Engineer: The target is a bacterial 2-amino-4-hydroxy-6-hydroxymethyldihydropteridine pyrophosphokinase: MEIAYIGVGSNIGPEENISNALRLLASSLSVTGISPFYRSKAVGTVDQPDFVNGVFRIRTGISARKLKFNVLRGIEDRLGRVRNADKNAPRTIDLDLLLYGELILQAADLTLPDPELTHYPFVGVPLKELEPTLRVPGTGKLLNEIFPLSPDAYDLVLLSDFTDGLRIIR

The starting binder is an antibody Fv, numbered sequentially along each chain: VH: QVQLVQSGAEVKKPGSSVKVSCKVSGGSLDNYMNNWVRQAPGQGLEWMGRIVLFFEIINYAQKFQGRVTITADESTSTAYMELSSLRSEDTAVYYCARDDLFEEGEIWGQGTMVTVSS VL: DIQMTQSPSSLSASVGDRVTITCQASQDISMLFNWYQHKPGKAPNLLISDATYRQTGVPSRFSGSGSGTHFTFTISSLQPEDIATYYCQHYQLNAPDTFGQGTKLEIK

Predicted structure:
Amino acid sequence: MEIAYIGVGSNIGPEENISNALRLLASSLSVTGISPFYRSKAVGTVDQPDFVNGVFRIRTGISARKLKFNVLRGIEDRLGRVRNADKNAPRTIDLDLLLYGELILQAADLTLPDPELTHYPFVGVPLKELEPTLRVPGTGKLLNEIFPLSPDAYDLVLLSDFTDGLRIIR
Amino acid sequence: QVQLVQSGAEVKKPGSSVKVSCKVSGGSLDNYMNNWVRQAPGQGLEWMGRIVLFFEIINYAQKFQGRVTITADESTSTAYMELSSLRSEDTAVYYCARDDLFEEGEIWGQGTMVTVSS
Amino acid sequence: DIQMTQSPSSLSASVGDRVTITCQASQDISMLFNWYQHKPGKAPNLLISDATYRQTGVPSRFSGSGSGTHFTFTISSLQPEDIATYYCQHYQLNAPDTFGQGTKLEIK
């Protein structure tokens, strides 16, 4: 059994799509934690709705690759995600494997820890709040050392009622 | 202890259809990826299609598109593959294979011989 | 559908020999790629998943490598029980799979 962290994002129907992703995950895997969820601006070249972002913590016995390529990708496909060349296009749901236990992996199609967790506040801040003592594998750094400021300094707006709703679903 | 039990051998005439079943034996109802693969005499393995009920996924190989239908019945833990408009080159052993989304391990049925002859 | 071109189509080798089989995909499939062993009268058997990951119970003499479009399967020291036909396969959850043509392996 390993502890894994799933980055969650949506800017198309985020309340419904994130809640449905959680129901699908929880039906078959142990969801052990829900970070605070935040609204943030979309990254990219075109005006888009804001994203809602957060992190799920899970416990699982399946491999990191089976988790990413079968489970997470299957949920994304079921919730109507269209994959295209613009990685910043609007999304019904993004489910990104951020961490898998202490695993450090550099493969052509899977990098762990996911580099986004140390580059983007909308990933790192929710994870920091879920796991304040977590040191990023390979670096030894706490997330608070990487993202030391309050969420509002990163333009992240807490969605406390939505976050509470997700914790009831779990 | 979990096994896939396929329906028995069949002899069919050209132009007819065949429906092969694949039942999980010794297990409870679960979610799985169900794949269908065939091998004609003297030929290689040929993937036909997949159903994944948990994700509402059904995919078919281009070659069989329009002739193959894959379904599953959760209440009986049985998957089905139906191939229509049979021709002599559809004579083959048909396999089902299961890979559970949430457990490791792939298992295969023993195969079903389908013979298409006039 | 992605095309998988496997070579050689047949191969004879002696016990103890190193055996190499290759497979080329028509487009970049990263590591979404498997190797199967198929013996007469038995169902196909998954040996290596995701290009390199040997399945439980598979002897260490079997290995796989590669990513993208070029993949290699190796038996480091051929044993009599390794007589089989070997298949490469592209696998992806929500897309059609494809098998290579197969490599029939015989003992001299």

How does it sit?

Analyst: Against a mostly helical patch. Heavy F54, F55 and F102 cover target L24, S28, L29, V71, G74 and I75. Heavy E56, heavy D99 and light D50 form salt bridges with target R78, K66 and R65, respectively, and light L93 rests on target N70. Every structure and outcome here comes from prediction, with no binding measured.

Engineer: If we swap in heavy D30Y, heavy L101I and light S30T, does the predicted hold change?

Analyst: Yes, it holds on better, and this becomes the running best. Light T30 trades serine's hydrogen bond to target D109 for packing against both F69 and D109, plausibly helped by its extra methyl. Heavy Y30 now grazes target R78, while heavy 101 stays marginal. Heavy E104 gains a salt bridge to target K66 as two backbone hydrogen bonds to that lysine disappear. No single swap can take the credit.

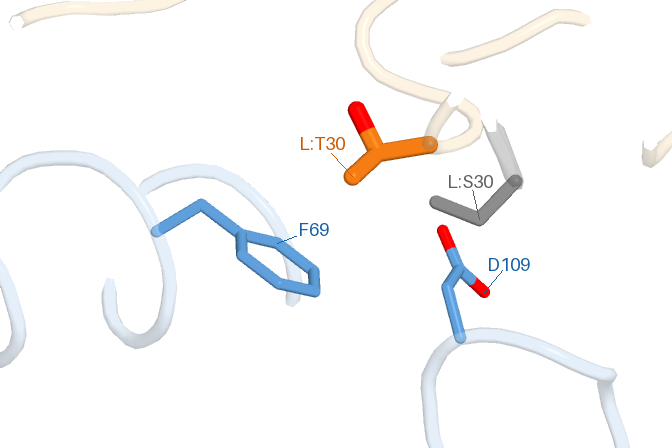
Light S30T near target F69 and D109, with the old binder overlaid on the new pose, the old side chain gray, the new orange and target residues blue. In every panel, a dashed line is a polar contact in that particular model; only those that persist from model to model count as bonds in the text.

Engineer: Pick the word for predicted binding with heavy Y30W and heavy F55M: stronger or weaker?

Analyst: Much weaker, with no reliable placement. Heavy F55 lies across target N70, V71, G74 and I75 in the running best. Glycine leaves room for a flat ring, which flexible methionine may replace poorly, though the bulkier tryptophan could also be responsible.

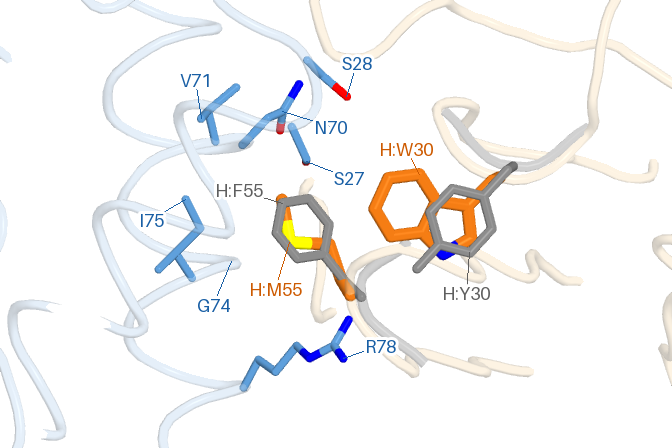
Heavy F55M and Y30W with target V71, G74, I75 and R78.

Engineer: Tell me whether heavy S28G and heavy I101L leave modelled binding better or worse than the running best.

Analyst: Better, and both carry forward. Heavy 28 makes no lasting contact either way. The restored leucine brushes target N70 as well as I62 and V71, which hardly explains the gain.

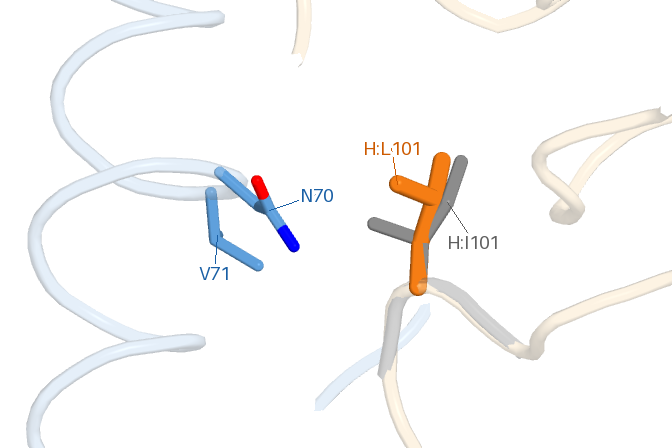
Heavy I101L beside target N70 and V71.

Engineer: Do heavy D99V and light A95I change the expected hold?

Analyst: Yes, it improves, giving a new running best. Heavy D99 only skims target K66 by now, and neither new side chain keeps a target contact. Elsewhere, light Q92 settles against target F69, and light L93 gains a backbone hydrogen bond to N70. The effect may be indirect, through loop shape.

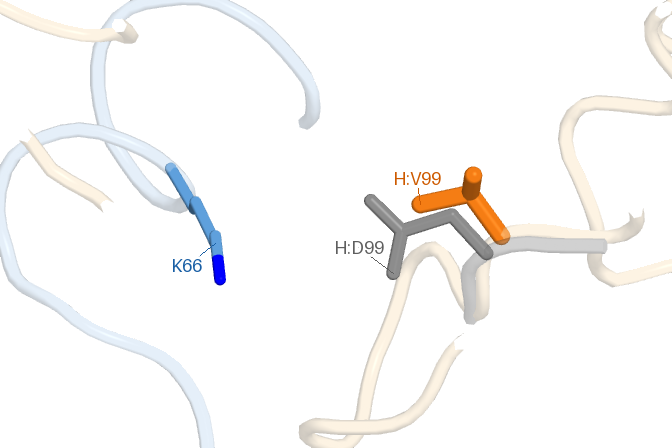
Heavy D99V near target K66.

Engineer: With light T30K and light Y53S, is predicted binding stronger or weaker?

Analyst: Far weaker. Lysine keeps threonine's contact with target D109 but loses F69, and forms no salt bridge despite the opposite charge. Light 53 has no steady contact before or after. The new contacts of light Q92 and L93 vanish too, suggesting a disturbance across neighboring loops.

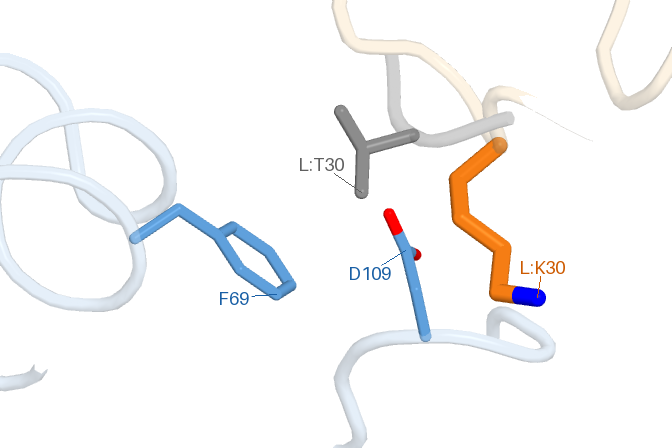
Light T30K with target F69 and D109.

Engineer: Do heavy L101F and light L93Q leave computed binding better or worse?

Analyst: Much worse, and the pose is uncertain. Light L93 packs against target N70, which a polar glutamine may do less well. Alternatively, phenylalanine may crowd the spot where heavy L101 grazes target I62 and V71.

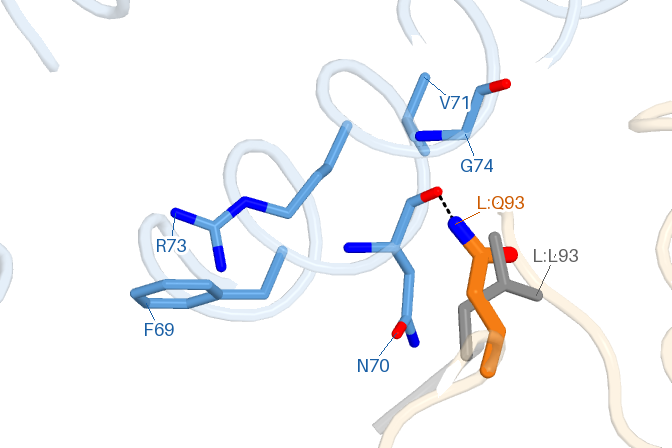
Light L93Q near target N70, R73 and G74.

Engineer: If we swap in heavy F54P and heavy E103I, is the modelled grip any different?

Analyst: Yes, it loosens sharply. Proline keeps the backbone hydrogen bond to target R78 but loses the ring's contact with L24. Heavy 103 goes from brushing target M1, G61 and I62 to brushing only I62. Lost hydrophobic packing is a plausible cause, as is proline's constraint on the loop.

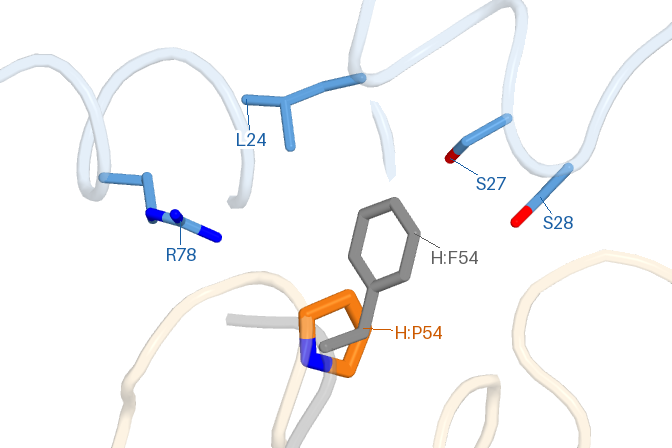
Heavy F54P with target L24 and R78.

Engineer: Stronger or weaker in the prediction, with light T30E and light D50R?

Analyst: Weaker by a wide margin, with no dependable pose. Glutamate puts negative charge where threonine meets target F69 and D109. Arginine replaces a hydrogen-bond partner of target S63 and brings positive charge near R65 and K66. Repulsion is plausible at both positions.

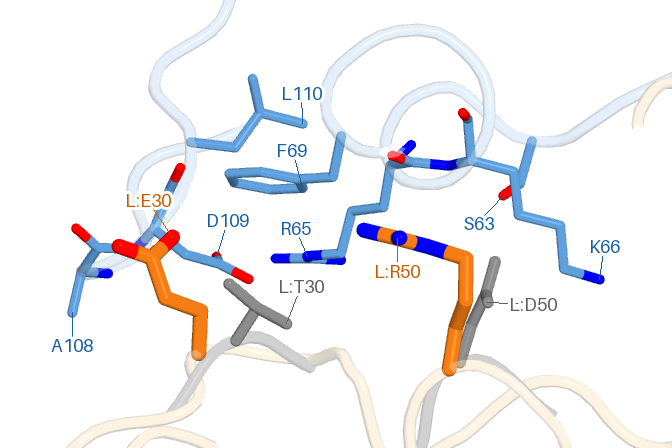
Light T30E and D50R near target S63, R65, K66 and D109, with the variant overlaid on the earlier pose.

Engineer: Are heavy Y30H and light D50W expected to bind better or worse than the running best?

Analyst: Far worse, and the binder cannot be placed with confidence. Heavy Y30 has only a faint contact with target R78 to lose. Tryptophan, like arginine, replaces the small acid bonded to target S63 with something bulky, so size or lost charge may matter at light 50.

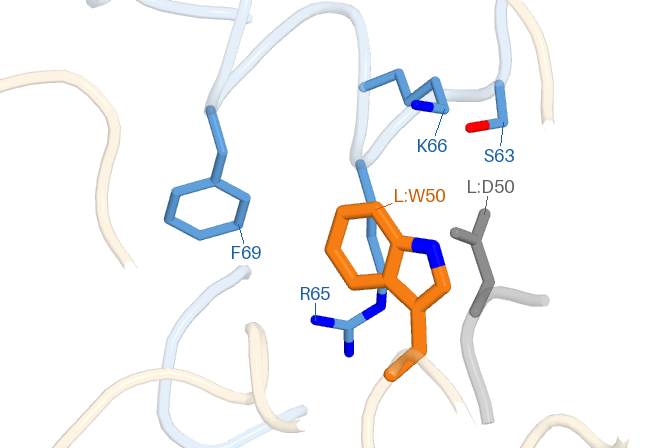
Light D50W near target S63, R65 and K66.

Engineer: Do heavy F55L, heavy L101W and light Y91F alter the predicted hold?

Analyst: Yes, it drops steeply. Leucine keeps target G74 and I75 but loses V71 and a backbone hydrogen bond to R81. Tryptophan presses against target N70 and V71, while light 91 stops grazing K66. Despite a few gains elsewhere, heavy F54 leaves target L24 and heavy F102 leaves V71, so the larger residue may be displacing useful packing.

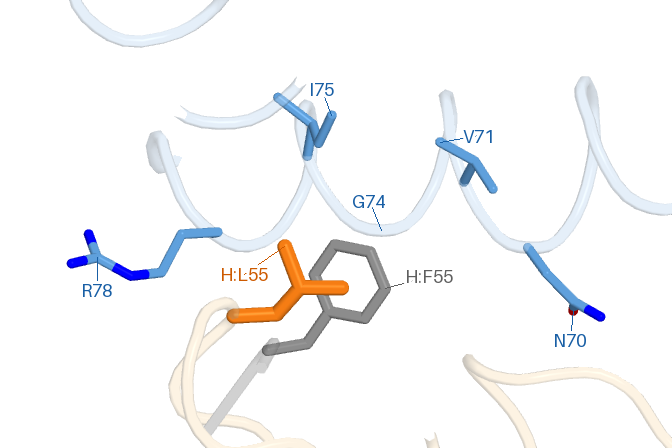
Heavy F55L with target V71, G74 and I75.

Engineer: Pick the word for computed binding with light Q92L and light L93F: stronger or weaker?

Analyst: Stronger, and this is now the running best. Light 92 stays on target F69, with a nonpolar side chain suited to that ring. Light F93 keeps leucine's packing and backbone hydrogen bond at target N70 and extends over R73, G74 and D77. That broader coverage probably helps, though the swaps come together. Heavy Y30 also gains a hydrogen bond to target R78, heavy F54 reaches I75, and heavy F55 reaches N70.

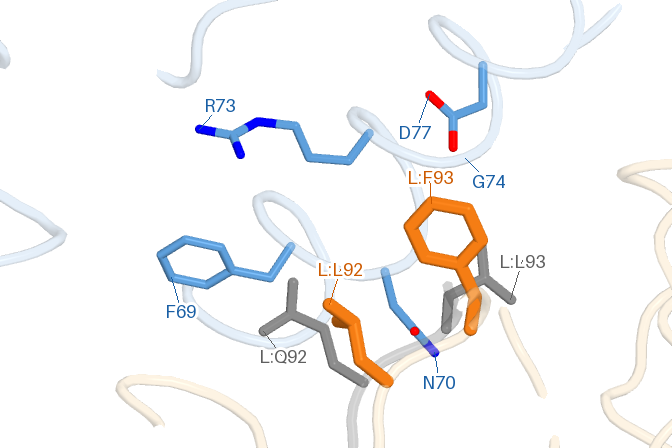
Light L93F and Q92L with target F69, N70, R73, G74 and D77.

Engineer: Tell me whether heavy Y30M, heavy F54V and light L92F make predicted binding better or worse.

Analyst: Much worse. Methionine loses the hydrogen bond to target R78, and valine, seemingly too short, loses L24 and I75. Light F92 adds target R73 to F69, but light F93 comes away from N70. As with proline, keeping the backbone bond at heavy 54 does not rescue the variant.

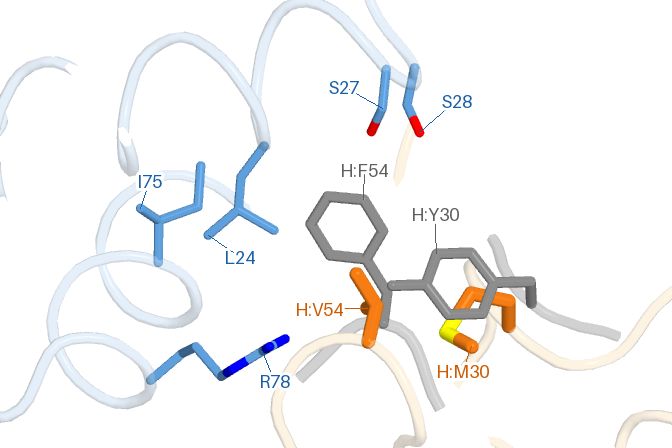
Heavy F54V and Y30M with target L24, I75 and R78.

Engineer: With heavy Y30D and light F93S, does the modelled hold change?

Analyst: Yes, it weakens greatly. Aspartate makes no steady contact with target R78, despite the favorable charge, perhaps lacking tyrosine's reach. Serine keeps both interactions with target N70 but uncovers R73, G74 and D77.

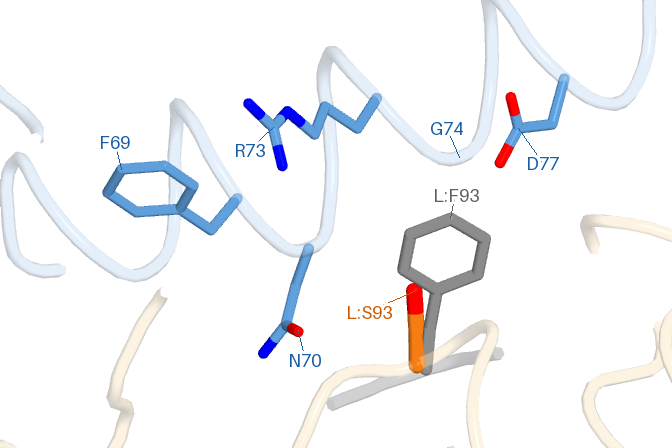
Light F93S with target N70, R73, G74 and D77.

Engineer: Is expected binding stronger or weaker with heavy F102D and light F93Y?

Analyst: Far weaker, with no trustworthy pose. Heavy F102 covers target S28, L29 and V71, a largely nonpolar spot where burying a charge should be costly. Tyrosine adds just a hydroxyl to the ring over target G74, but its effect cannot be separated out.

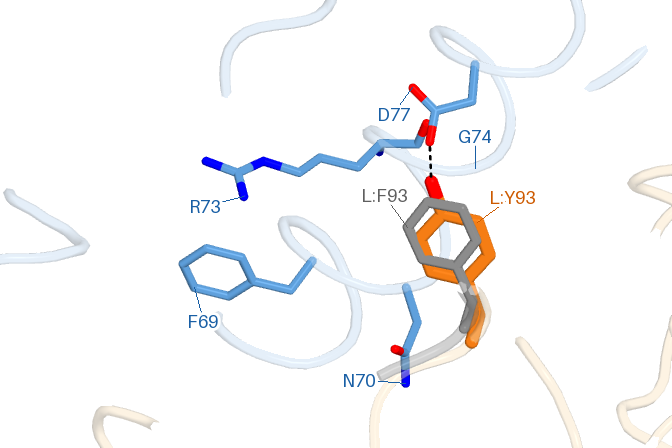
Light F93Y near target N70, R73, G74 and D77.

Engineer: Do heavy L53S, heavy F54N and light F93I leave predicted binding better or worse?

Analyst: Considerably worse. Heavy 53 has no stable contact either way. Asparagine keeps the backbone bond to target R78 but abandons L24 and I75, again suggesting that the ring matters. Isoleucine retains packing on target N70, R73 and G74, yet loses D77 and the backbone bond to N70. Heavy Y30 also loses its hydrogen bond.

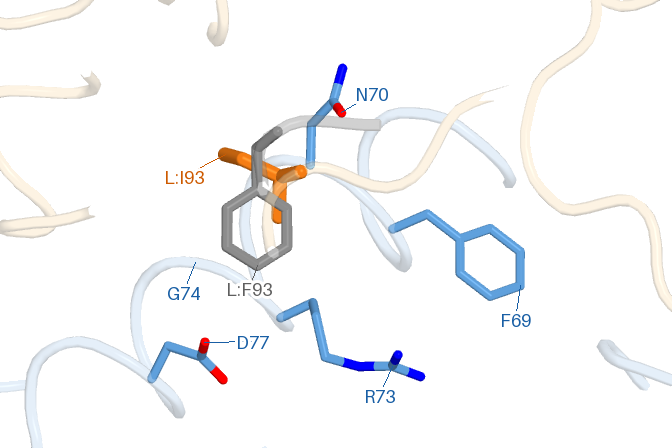
Light F93I with target N70, R73, G74 and D77.

Engineer: If we swap in heavy F55E and light L32W, is the computed hold any different?

Analyst: Yes, it is far poorer, and the pose is unresolved. Glutamate puts a charge where the ring covers target N70, V71, G74 and I75. Tryptophan may overfill leucine's place against target R65, K66 and N70. Either could account for it.

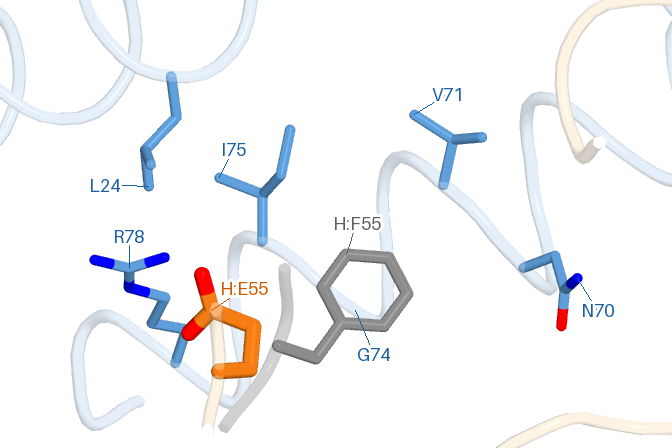
Heavy F55E near target N70, V71, G74 and I75, with the variant overlaid on the earlier pose.

Engineer: Which design comes out best overall?

Analyst: The one carrying heavy S28G, D30Y and D99V with light S30T, Q92L, L93F and A95I. Its predicted binding is far better than the starting design's, and its interface is modelled with confidence. Its sequence is: VH: QVQLVQSGAEVKKPGSSVKVSCKVSGGGLYNYMNNWVRQAPGQGLEWMGRIVLFFEIINYAQKFQGRVTITADESTSTAYMELSSLRSEDTAVYYCARVDLFEEGEIWGQGTMVTVSS VL: DIQMTQSPSSLSASVGDRVTITCQASQDITMLFNWYQHKPGKAPNLLISDATYRQTGVPSRFSGSGSGTHFTFTISSLQPEDIATYYCQHYLFNIPDTFGQGTKLEIK

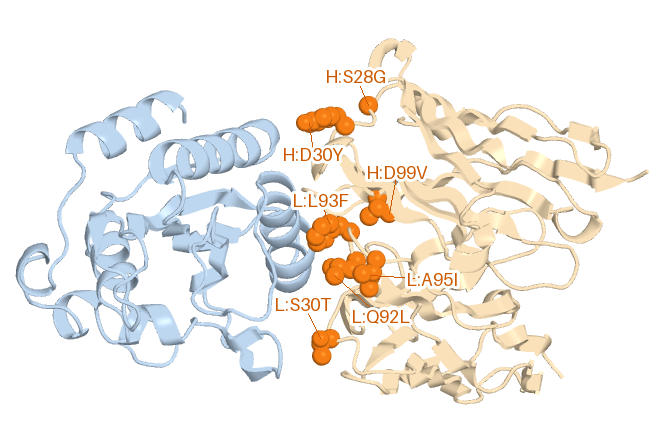
The final complex, with the target pale blue, the binder pale orange and side chains that differ from the start as orange spheres.

Engineer: What does this target want from a binder?

Analyst: The predictions favor phenylalanines spread over its helices: heavy F54 on target L24 and I75, heavy F55 on N70, V71, G74 and I75, heavy F102 on S28, L29 and V71, and light F93 on N70, R73, G74 and D77. Leucines fit alongside, light L92 against target F69 and light L32 against R65, K66 and N70.

Around that core they favor polar partners: heavy Y30 and E56 for target R78, heavy E104 for K66, heavy N31 for S28 and light D50 for S63.

They argue against smaller or polar replacements for the four rings, extra bulk at heavy 101, light 32 or light 50, and charge at light 30. Every variant combines swaps, so these preferences remain inferences, best supported where several replacements agree, as at heavy 54, heavy 55 and light 93.